# A helical minibinder against a pyridoxamine 5'-phosphate oxidase family protein

A loop tyrosine, met by four residues of the starting binder, marked the site on the target, a pyridoxamine 5'-phosphate oxidase family protein from a Candidatus Saccharibacteria bacterium. Every structure and binding effect described here was computed, and none was measured.

Target sequence: MHKNNTDHKLIHAFLKKHPMGVLSTVGVDNVPWGAAVYYLSDEDFNIYFVTRAESLKYKNIEMNPYAALTVSDSETQITVQLSGKVSTMPVQKYMDVFFDKFANIRPDGDYEWAPPIDKVHEGNYMPLQLTPTKMQYADYGSRRIEVQGNYIEQIIPNPK

Starting binder: NEEDQIIAAKYFVKWVKHISDDKEYARRRGAFTMKVLNKLSKKFDNEKIEELKKELQEILDAL

Modelled complex:
Amino acid sequence: MHKNNTDHKLIHAFLKKHPMGVLSTVGVDNVPWGAAVYYLSDEDFNIYFVTRAESLKYKNIEMNPYAALTVSDSETQITVQLSGKVSTMPVQKYMDVFFDKFANIRPDGDYEWAPPIDKVHEGNYMPLQLTPTKMQYADYGSRRIEVQGNYIEQIIPNPK
Amino acid sequence: NEEDQIIAAKYFVKWVKHISDDKEYARRRGAFTMKVLNKLSKKFDNEKIEELKKELQEILDAL
């Protein structure tokens, strides 16, 4: 069993359990901005989310498409970070991707689950995809004091 | 814009049919989707919206 495959499984499981994170975008004069987003992730670690066209995060993305997603769990003290490039796509293509990848998901007893894509019918929400080029898994909750070395693993989401 | 909103609604109808094996979930998604279609029919005079309403009602009647 390869270490990279194990790391991918840990990150997948973590992202599925934590459907909200902080999206960091780059604004005018390289001023950063952080905003909470609800997202879905797929097996290639693509991150699907929507945002209002008038939002600062969307305006930042239009000027500079590089962004990062940070997802933390204070109980386990695990953090996952992804960085990459955000893209748009025609709504037809976005809905095809959603149906292919996510339409089989059934709420585990939670019938009030509403995916972020539901907002697209309002007409002013932009469907977006973050394609990561770098990922990091950090486990601060295990015996980090007793371990000399890295508590942080840097992971390539889509090796060549 | 009108085209993108109708595309989204079309996929919501398709999704209700896709999950019809779980009747309670399908009814909840169906109710949401009918609200979407009703909003759209007030906004736009487009026969596709009425076709989607009919299709959705048939799916819901079969649950």
């Amino acid at each position: 069993m390869h270490k990279n495959n194990t790391d991918h499984k840990l990150i997948h499981a973590f992202l599925k359990k934590h459907p909200m994170g902080v999206l960091s975008t780059v604004g005018v004069d390289n001023v950063p901005w952080g905003a909470a987003v609800y997202y879905l992730s797929d097996e290639d670690f693509n991150i699907y989310f929507v945002t209002r066209a008038e939002s600062l995060k969307y305006k930042n993305i239009e000027m500079n498409p590089y962004a990062a997603l940070t997802v933390s769990d204070s109980e386990t003290q695990i953090t996952v970070q992804l960085s990459g490039k955000v893209s748009t796509m025609p709504v037809q293509k976005y809905m095809d991707v959603f149906f292919d990848k996510f339409a089989n998901i059934r709420p585990d007893g939670d019938y009030e689950w509403a995916p972020p894509i539901d907002k697209v019918h309002e007409g002013n929400y932009m469907p977006l995809q973050l394609t990561p080029t770098k990922m990091q898994y950090a486990d601060y909750g295990s015996r980090r004091i007793e371990v000399q070395g890295n508590y942080i693993e840097q992971i390539i989401p889509n090796p060549k | 814009n009108e085209e993108d909103q109708i595309i989204a609604a079309k996929y919501f109808v398709k999704w209700v049919k896709h999950i019809s094996d779980d009747k309670e979930y399908a009814r909840r998604r169906g109710a949401f989707t009918m609200k979407v279609l009703n909003k759209l029919s007030k906004k736009f005079d487009n026969e596709k919206i009425e076709e989607l309403k009919k299709e959705l009602q048939e799916i819901l009647d079969a649950l």

The binder had 63 residues, so residues numbered above 63 belong to the target. Binder helix 1 lay across target Val91, Met95, Phe99 and His121, while helix 2 met the loop tyrosine, Tyr111, and reached Asp118.

## Helix 1, from target Val91 to Pro115

Once Ala8Lys was introduced, the binder was predicted to bind more tightly, and the replacement was carried forward. Ala8 had rested against target Val120 and His121. Lysine instead reached Val91 and Ile117 and hydrogen-bonded to the Val120 backbone. Its hydrocarbon stem probably suited the nonpolar surface while its amine served as a donor.

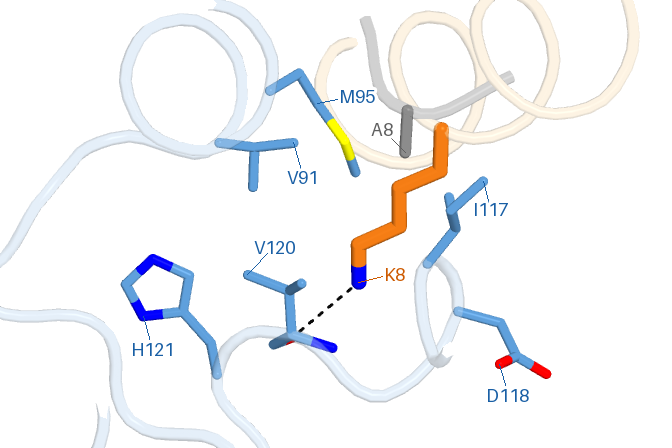
Ala8Lys near target Val91, Ile117 and Val120, with the old side chain gray, the new one orange and target residues blue. These views use one predicted model apiece and draw its polar contacts as dashes; the description keeps to bonds found in a majority of the models.

The Ile7Leu variant was compared with the best design so far, and its predicted binding was far worse. Ile7 had touched target Val91 and Gln92, but the variant could not be placed reliably. Moving the side-chain branch may have spoiled that fit.

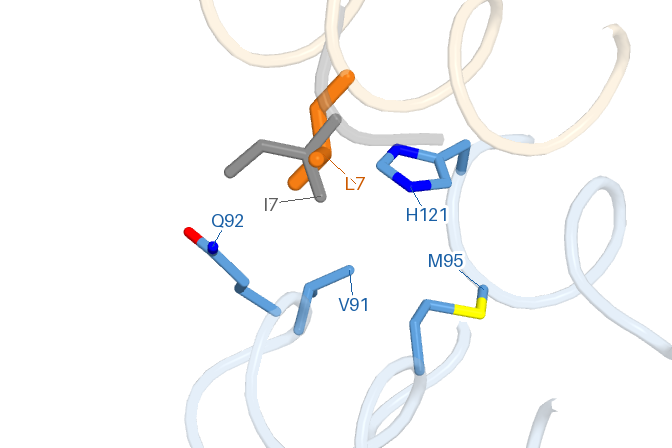
Ile7Leu beside target Val91 and Gln92.

Together, Phe12Leu, Trp15Phe and Lys48Glu destabilized the modelled complex. Leu12 kept target Ile117 but lost Asp118. Phe15 kept Phe99, Ala103 and Pro115 but lost Trp113 and Ala114, and the salt bridge from binder Asp21 to target Arg106 disappeared. Position 48, on helix 3, made no lasting target contact in either form. Reduced packing was a possible cause, although the replacements were not separated.

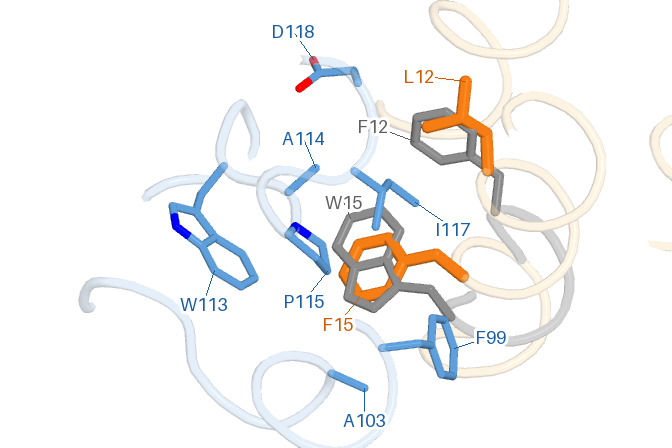
Trp15Phe and Phe12Leu with target Phe99, Trp113, Pro115 and Ile117.

## Both helices and the target's Tyr111 loop

With Tyr25Glu, Arg28Lys and Arg29Asn, the design became a far weaker binder in prediction. Tyr25 had lain against target Tyr111 and hydrogen-bonded to the Trp113 backbone, and both arginines had formed salt bridges with Glu112. No dependable binding mode emerged. Losing a ring and making this face less positive near an acidic residue may both have contributed.

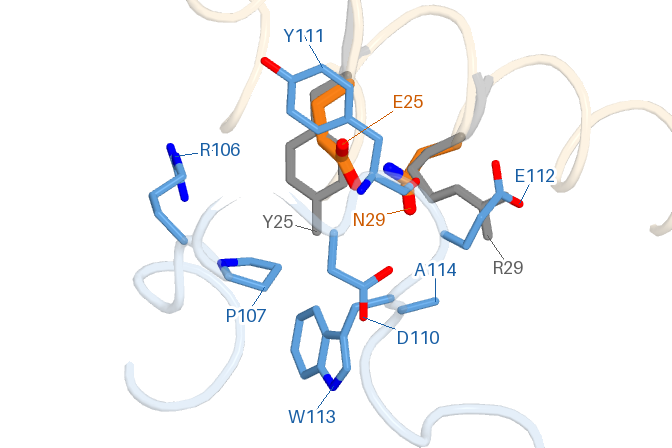
Arg29Asn and Tyr25Glu, overlaid on the earlier pose, near target Tyr111, Glu112 and Trp113.

The variant carrying Asp4Val, Phe12Glu and Asp21Trp was judged far worse in computed binding. The original residues had contacted target Val91, the Ile117–Asp118 pair and Arg106, respectively, and the variant's position was uncertain. A carboxylate near Asp118 could have been repelled, and tryptophan could not replace the salt bridge to Arg106.

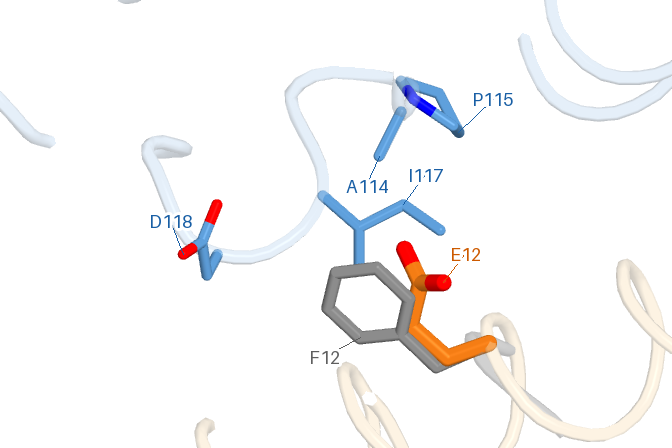
Phe12Glu, overlaid on the earlier pose, beside target Ile117 and Asp118.

The predicted outcome of Tyr11Gln, Tyr25Trp and Arg29Ile was a strongly destabilized complex. Tyr11 had hydrogen-bonded to target Gln92 and Asp96 while covering Met95 and Phe99. The variant gave up that ring, the Tyr25 hydroxyl and the Arg29 charge at once, and without a trustworthy structure their shares remained unknown.

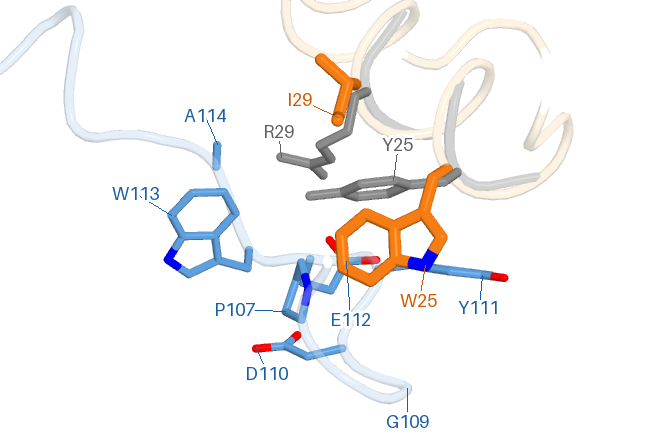
Tyr25Trp and Arg29Ile, overlaid on the earlier pose, near target Tyr111, Glu112 and Trp113.

Once Tyr25Phe was introduced alone, expected binding became far weaker. The ring still met target Tyr111 and also touched Arg106 and Pro107, but the hydrogen bond to the Trp113 backbone was gone. Binder Trp15 also lost Trp113 and Ala114. Because only a hydroxyl had been removed, that group probably helped to align the binder with the loop.

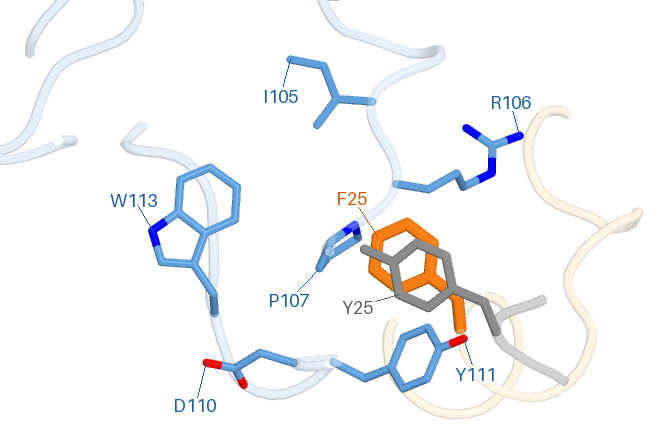
Tyr25Phe among target Arg106, Pro107, Tyr111 and Trp113.

## The nonpolar surface around target Phe99 and Ile117

Against the best design so far, the Tyr11Arg, Phe12Val and Tyr25Lys variant had far worse predicted binding and no well-defined placement. It removed rings that had covered target Met95, Phe99, Ile117 and Tyr111. Two flexible cations and a small valine were presumably poor substitutes.

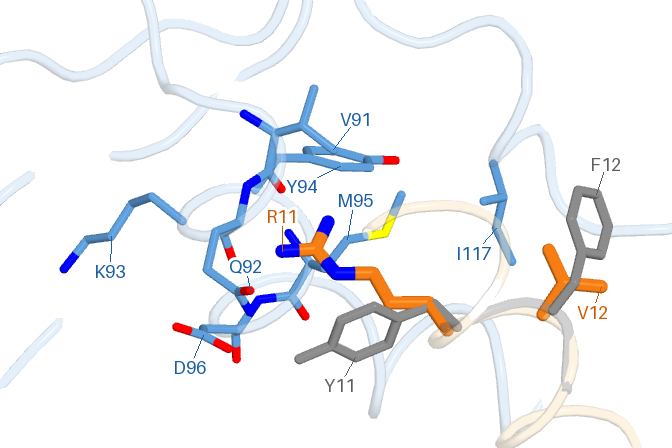
Tyr11Arg and Phe12Val, overlaid on the earlier pose, near target Gln92, Met95, Asp96 and Ile117.

Trp15Phe alone greatly destabilized the computed complex. The smaller ring kept target Phe99 and Ala103 and gained Phe102, but left Trp113, Ala114 and Pro115. Binder Glu24, Arg28 and Arg29 also lost contacts with Tyr111, suggesting that in this sequence the indole helped to hold the loop against the binder.

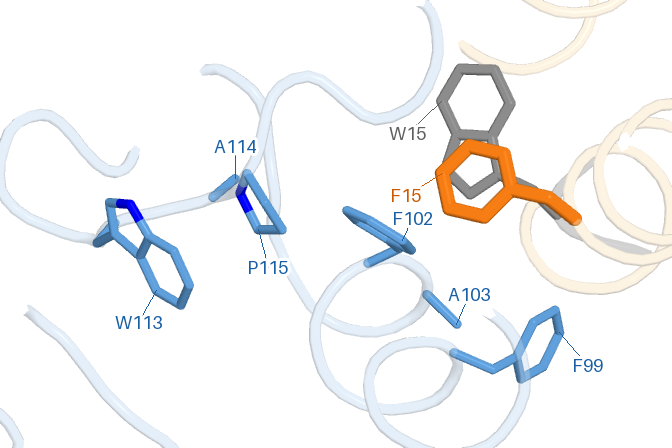
Trp15Phe with target Phe99, Phe102, Trp113 and Pro115.

With only Phe12Leu introduced, the binder was predicted to become far weaker. Phe12 had lain against target Ile117 and Asp118. Leucine offered less surface, but the variant's pose was too uncertain for contacts to explain the result.

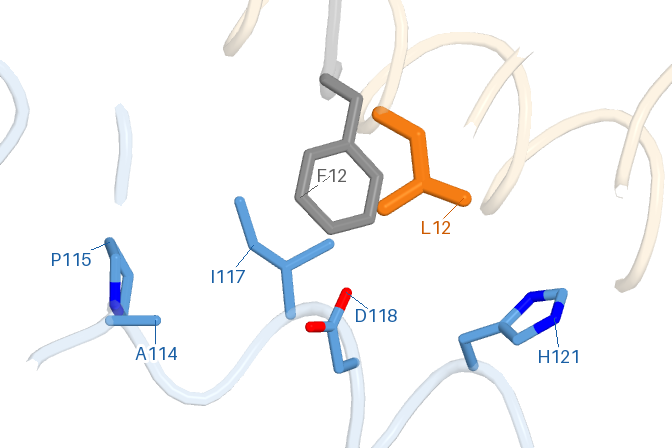
Phe12Leu beside target Ile117 and Asp118.

The variant combining Lys8Ala, Phe12Leu and Trp15Phe was judged far better in predicted binding and became the best design so far, with all three replacements carried forward. Ala8 returned to target Val120 and His121, Leu12 touched Ile117, and Phe15 sat among Phe98, Phe99 and Pro115. Binder Gln5 gained contacts with His121, Glu122 and Gly123, while His18 lost hydrogen bonds to Ala103 and Arg106.

Each change had been unfavorable alone, since alanine had earlier ranked below lysine. Leu12 and Phe15 had also fared worse together when accompanied by Lys8 and Glu48. The positions therefore appeared coupled, perhaps because three smaller side chains along one face let helix 1 settle differently.

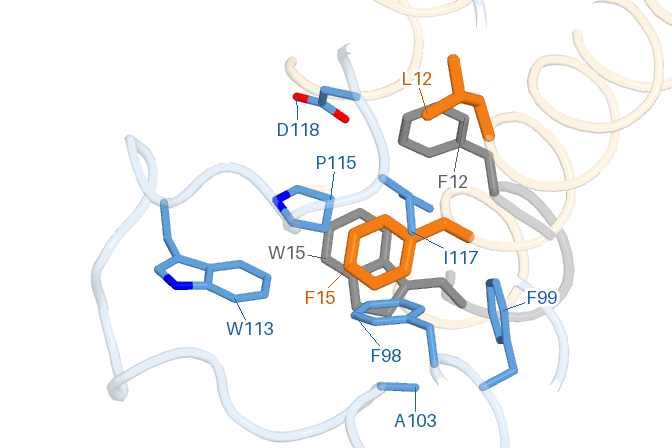
Trp15Phe and Phe12Leu with target Phe98, Phe99, Pro115 and Ile117.

## Charged contacts with target Arg106, Glu112 and Asp118

The modelled outcome of Arg28Tyr was a far less stable complex, with no reliable arrangement of the partners. Arg28 had both leaned on target Tyr111 and paired with Glu112. Tyrosine could in principle pack there, so the missing charge was a plausible cause.

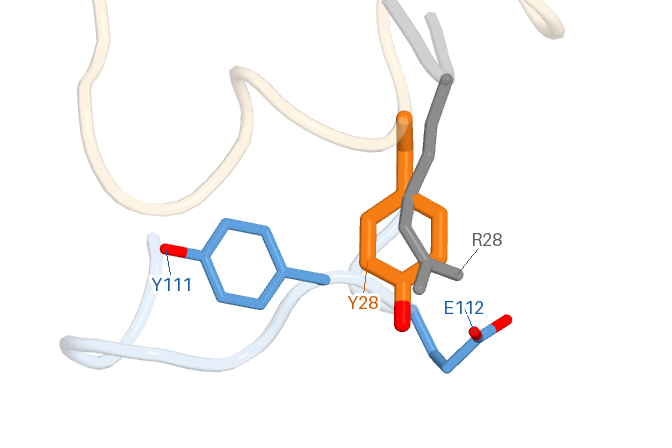
Arg28Tyr, overlaid on the earlier pose, beside target Tyr111 and Glu112.

Once Ala8Tyr, Arg28Asn and Arg29Thr were introduced, predicted binding became far weaker and the pose uncertain. In the best design so far, Arg28 paired with target Glu112, and Arg29 now paired with Asp118. Neutral residues could form neither salt bridge, and tyrosine may have crowded Val120 and His121.

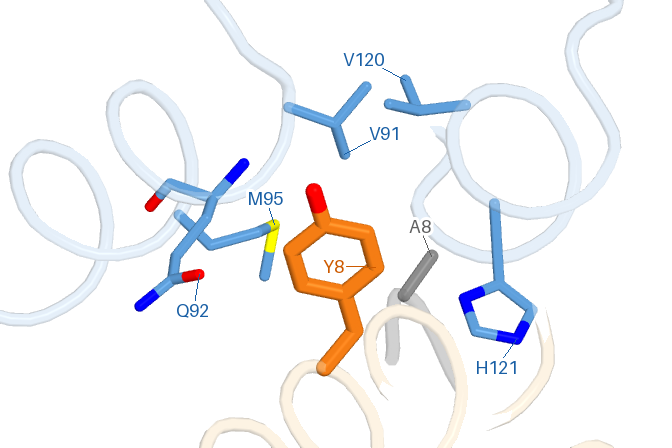
Ala8Tyr near target Val91, Met95, Val120 and His121.

The Arg29Gln variant was judged far worse in computed binding. Glutamine hydrogen-bonded to target Asp118 but lost the salt bridge and the contact with Pro115. Binder Asp22 also lost its hold on Arg106 and Tyr111. A neutral hydrogen bond apparently could not replace arginine's charge and reach, even with added packing by Phe15 and Ile19.

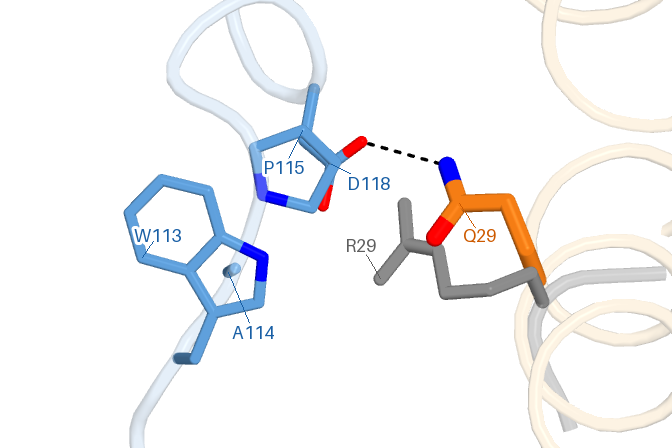
Arg29Gln beside target Pro115 and Asp118.

Phe15Trp, Asp22Ser and Tyr25Leu together strongly destabilized the predicted complex. Trp15 added contacts with target Ala103 and Trp113, but Ser22 lost Arg106 and Tyr111. Leu25 kept only Tyr111, giving up Arg106 and the Trp113 backbone bond. Losses along the loop may have outweighed the extra packing, though tryptophan's own effect was not isolated.

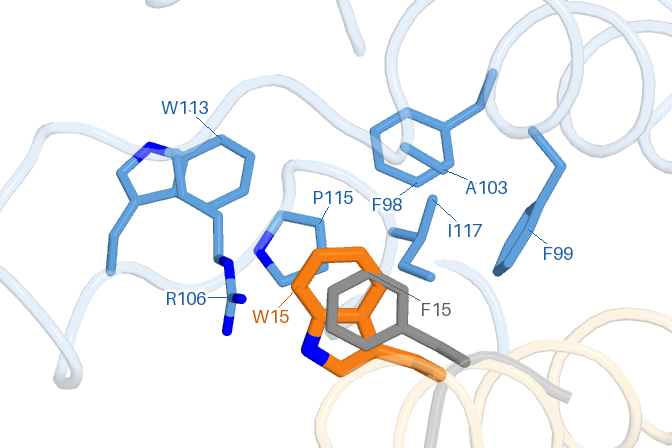
Phe15Trp among target Phe98, Phe99, Ala103, Trp113 and Pro115.

## Hydrogen bonds along helix 1

With Gln5Lys, Tyr11Arg and His18Lys, the binder was expected to be far weaker and could not be positioned with confidence. The original residues had hydrogen-bonded to the target His121 backbone, to Gln92 and Asp96, and to Asn104, respectively. Long cationic side chains may have matched these partners poorly, and the Tyr11 ring over Met95 and Phe99 was also removed.

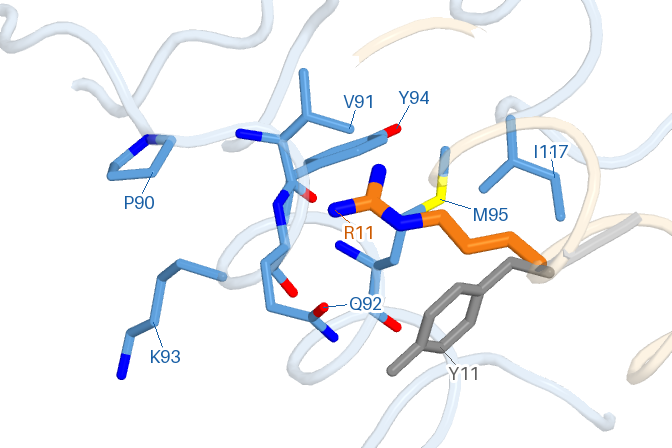
Tyr11Arg, overlaid on the earlier pose, near target Val91, Gln92 and Met95.

## The whole interface

The best design overall came from the Lys8Ala, Phe12Leu and Trp15Phe variant. It differed from the start only by Phe12Leu and Trp15Phe, and was predicted to bind far better, through a confidently modelled interface.

Final binder: NEEDQIIAAKYLVKFVKHISDDKEYARRRGAFTMKVLNKLSKKFDNEKIEELKKELQEILDAL

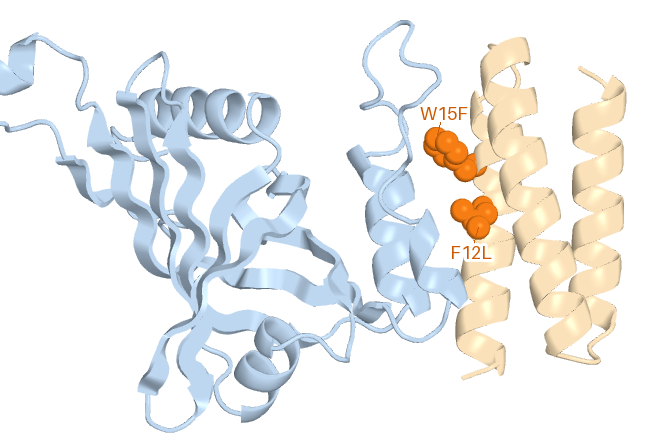
The final complex, with the target pale blue, the binder pale orange and the changed side chains, Leu12 and Phe15, as orange spheres.

On helix 1, the predictions favored Ala8, Leu12 and Phe15 as a set, facing target Val120, Ile117 and the Phe98–Phe99 pair. They also favored isoleucine over leucine at position 7. Tyr11 supplied both packing and hydrogen bonds, with Gln5 and His18 as polar flanks, although none of these three was tested alone.

Along the target loop, the predictions favored a hydroxyl-bearing ring at position 25, for Tyr111 and the Trp113 backbone, and arginines at 28 and 29, for Glu112 and Asp118. Support for an acidic residue at 22, opposite Arg106, was less direct. They disfavored neutralizing either arginine, removing the Tyr25 hydroxyl, and combinations that exchanged interface rings for charged side chains. Judging positions 8, 12 and 15 one at a time would have missed their best predicted combination.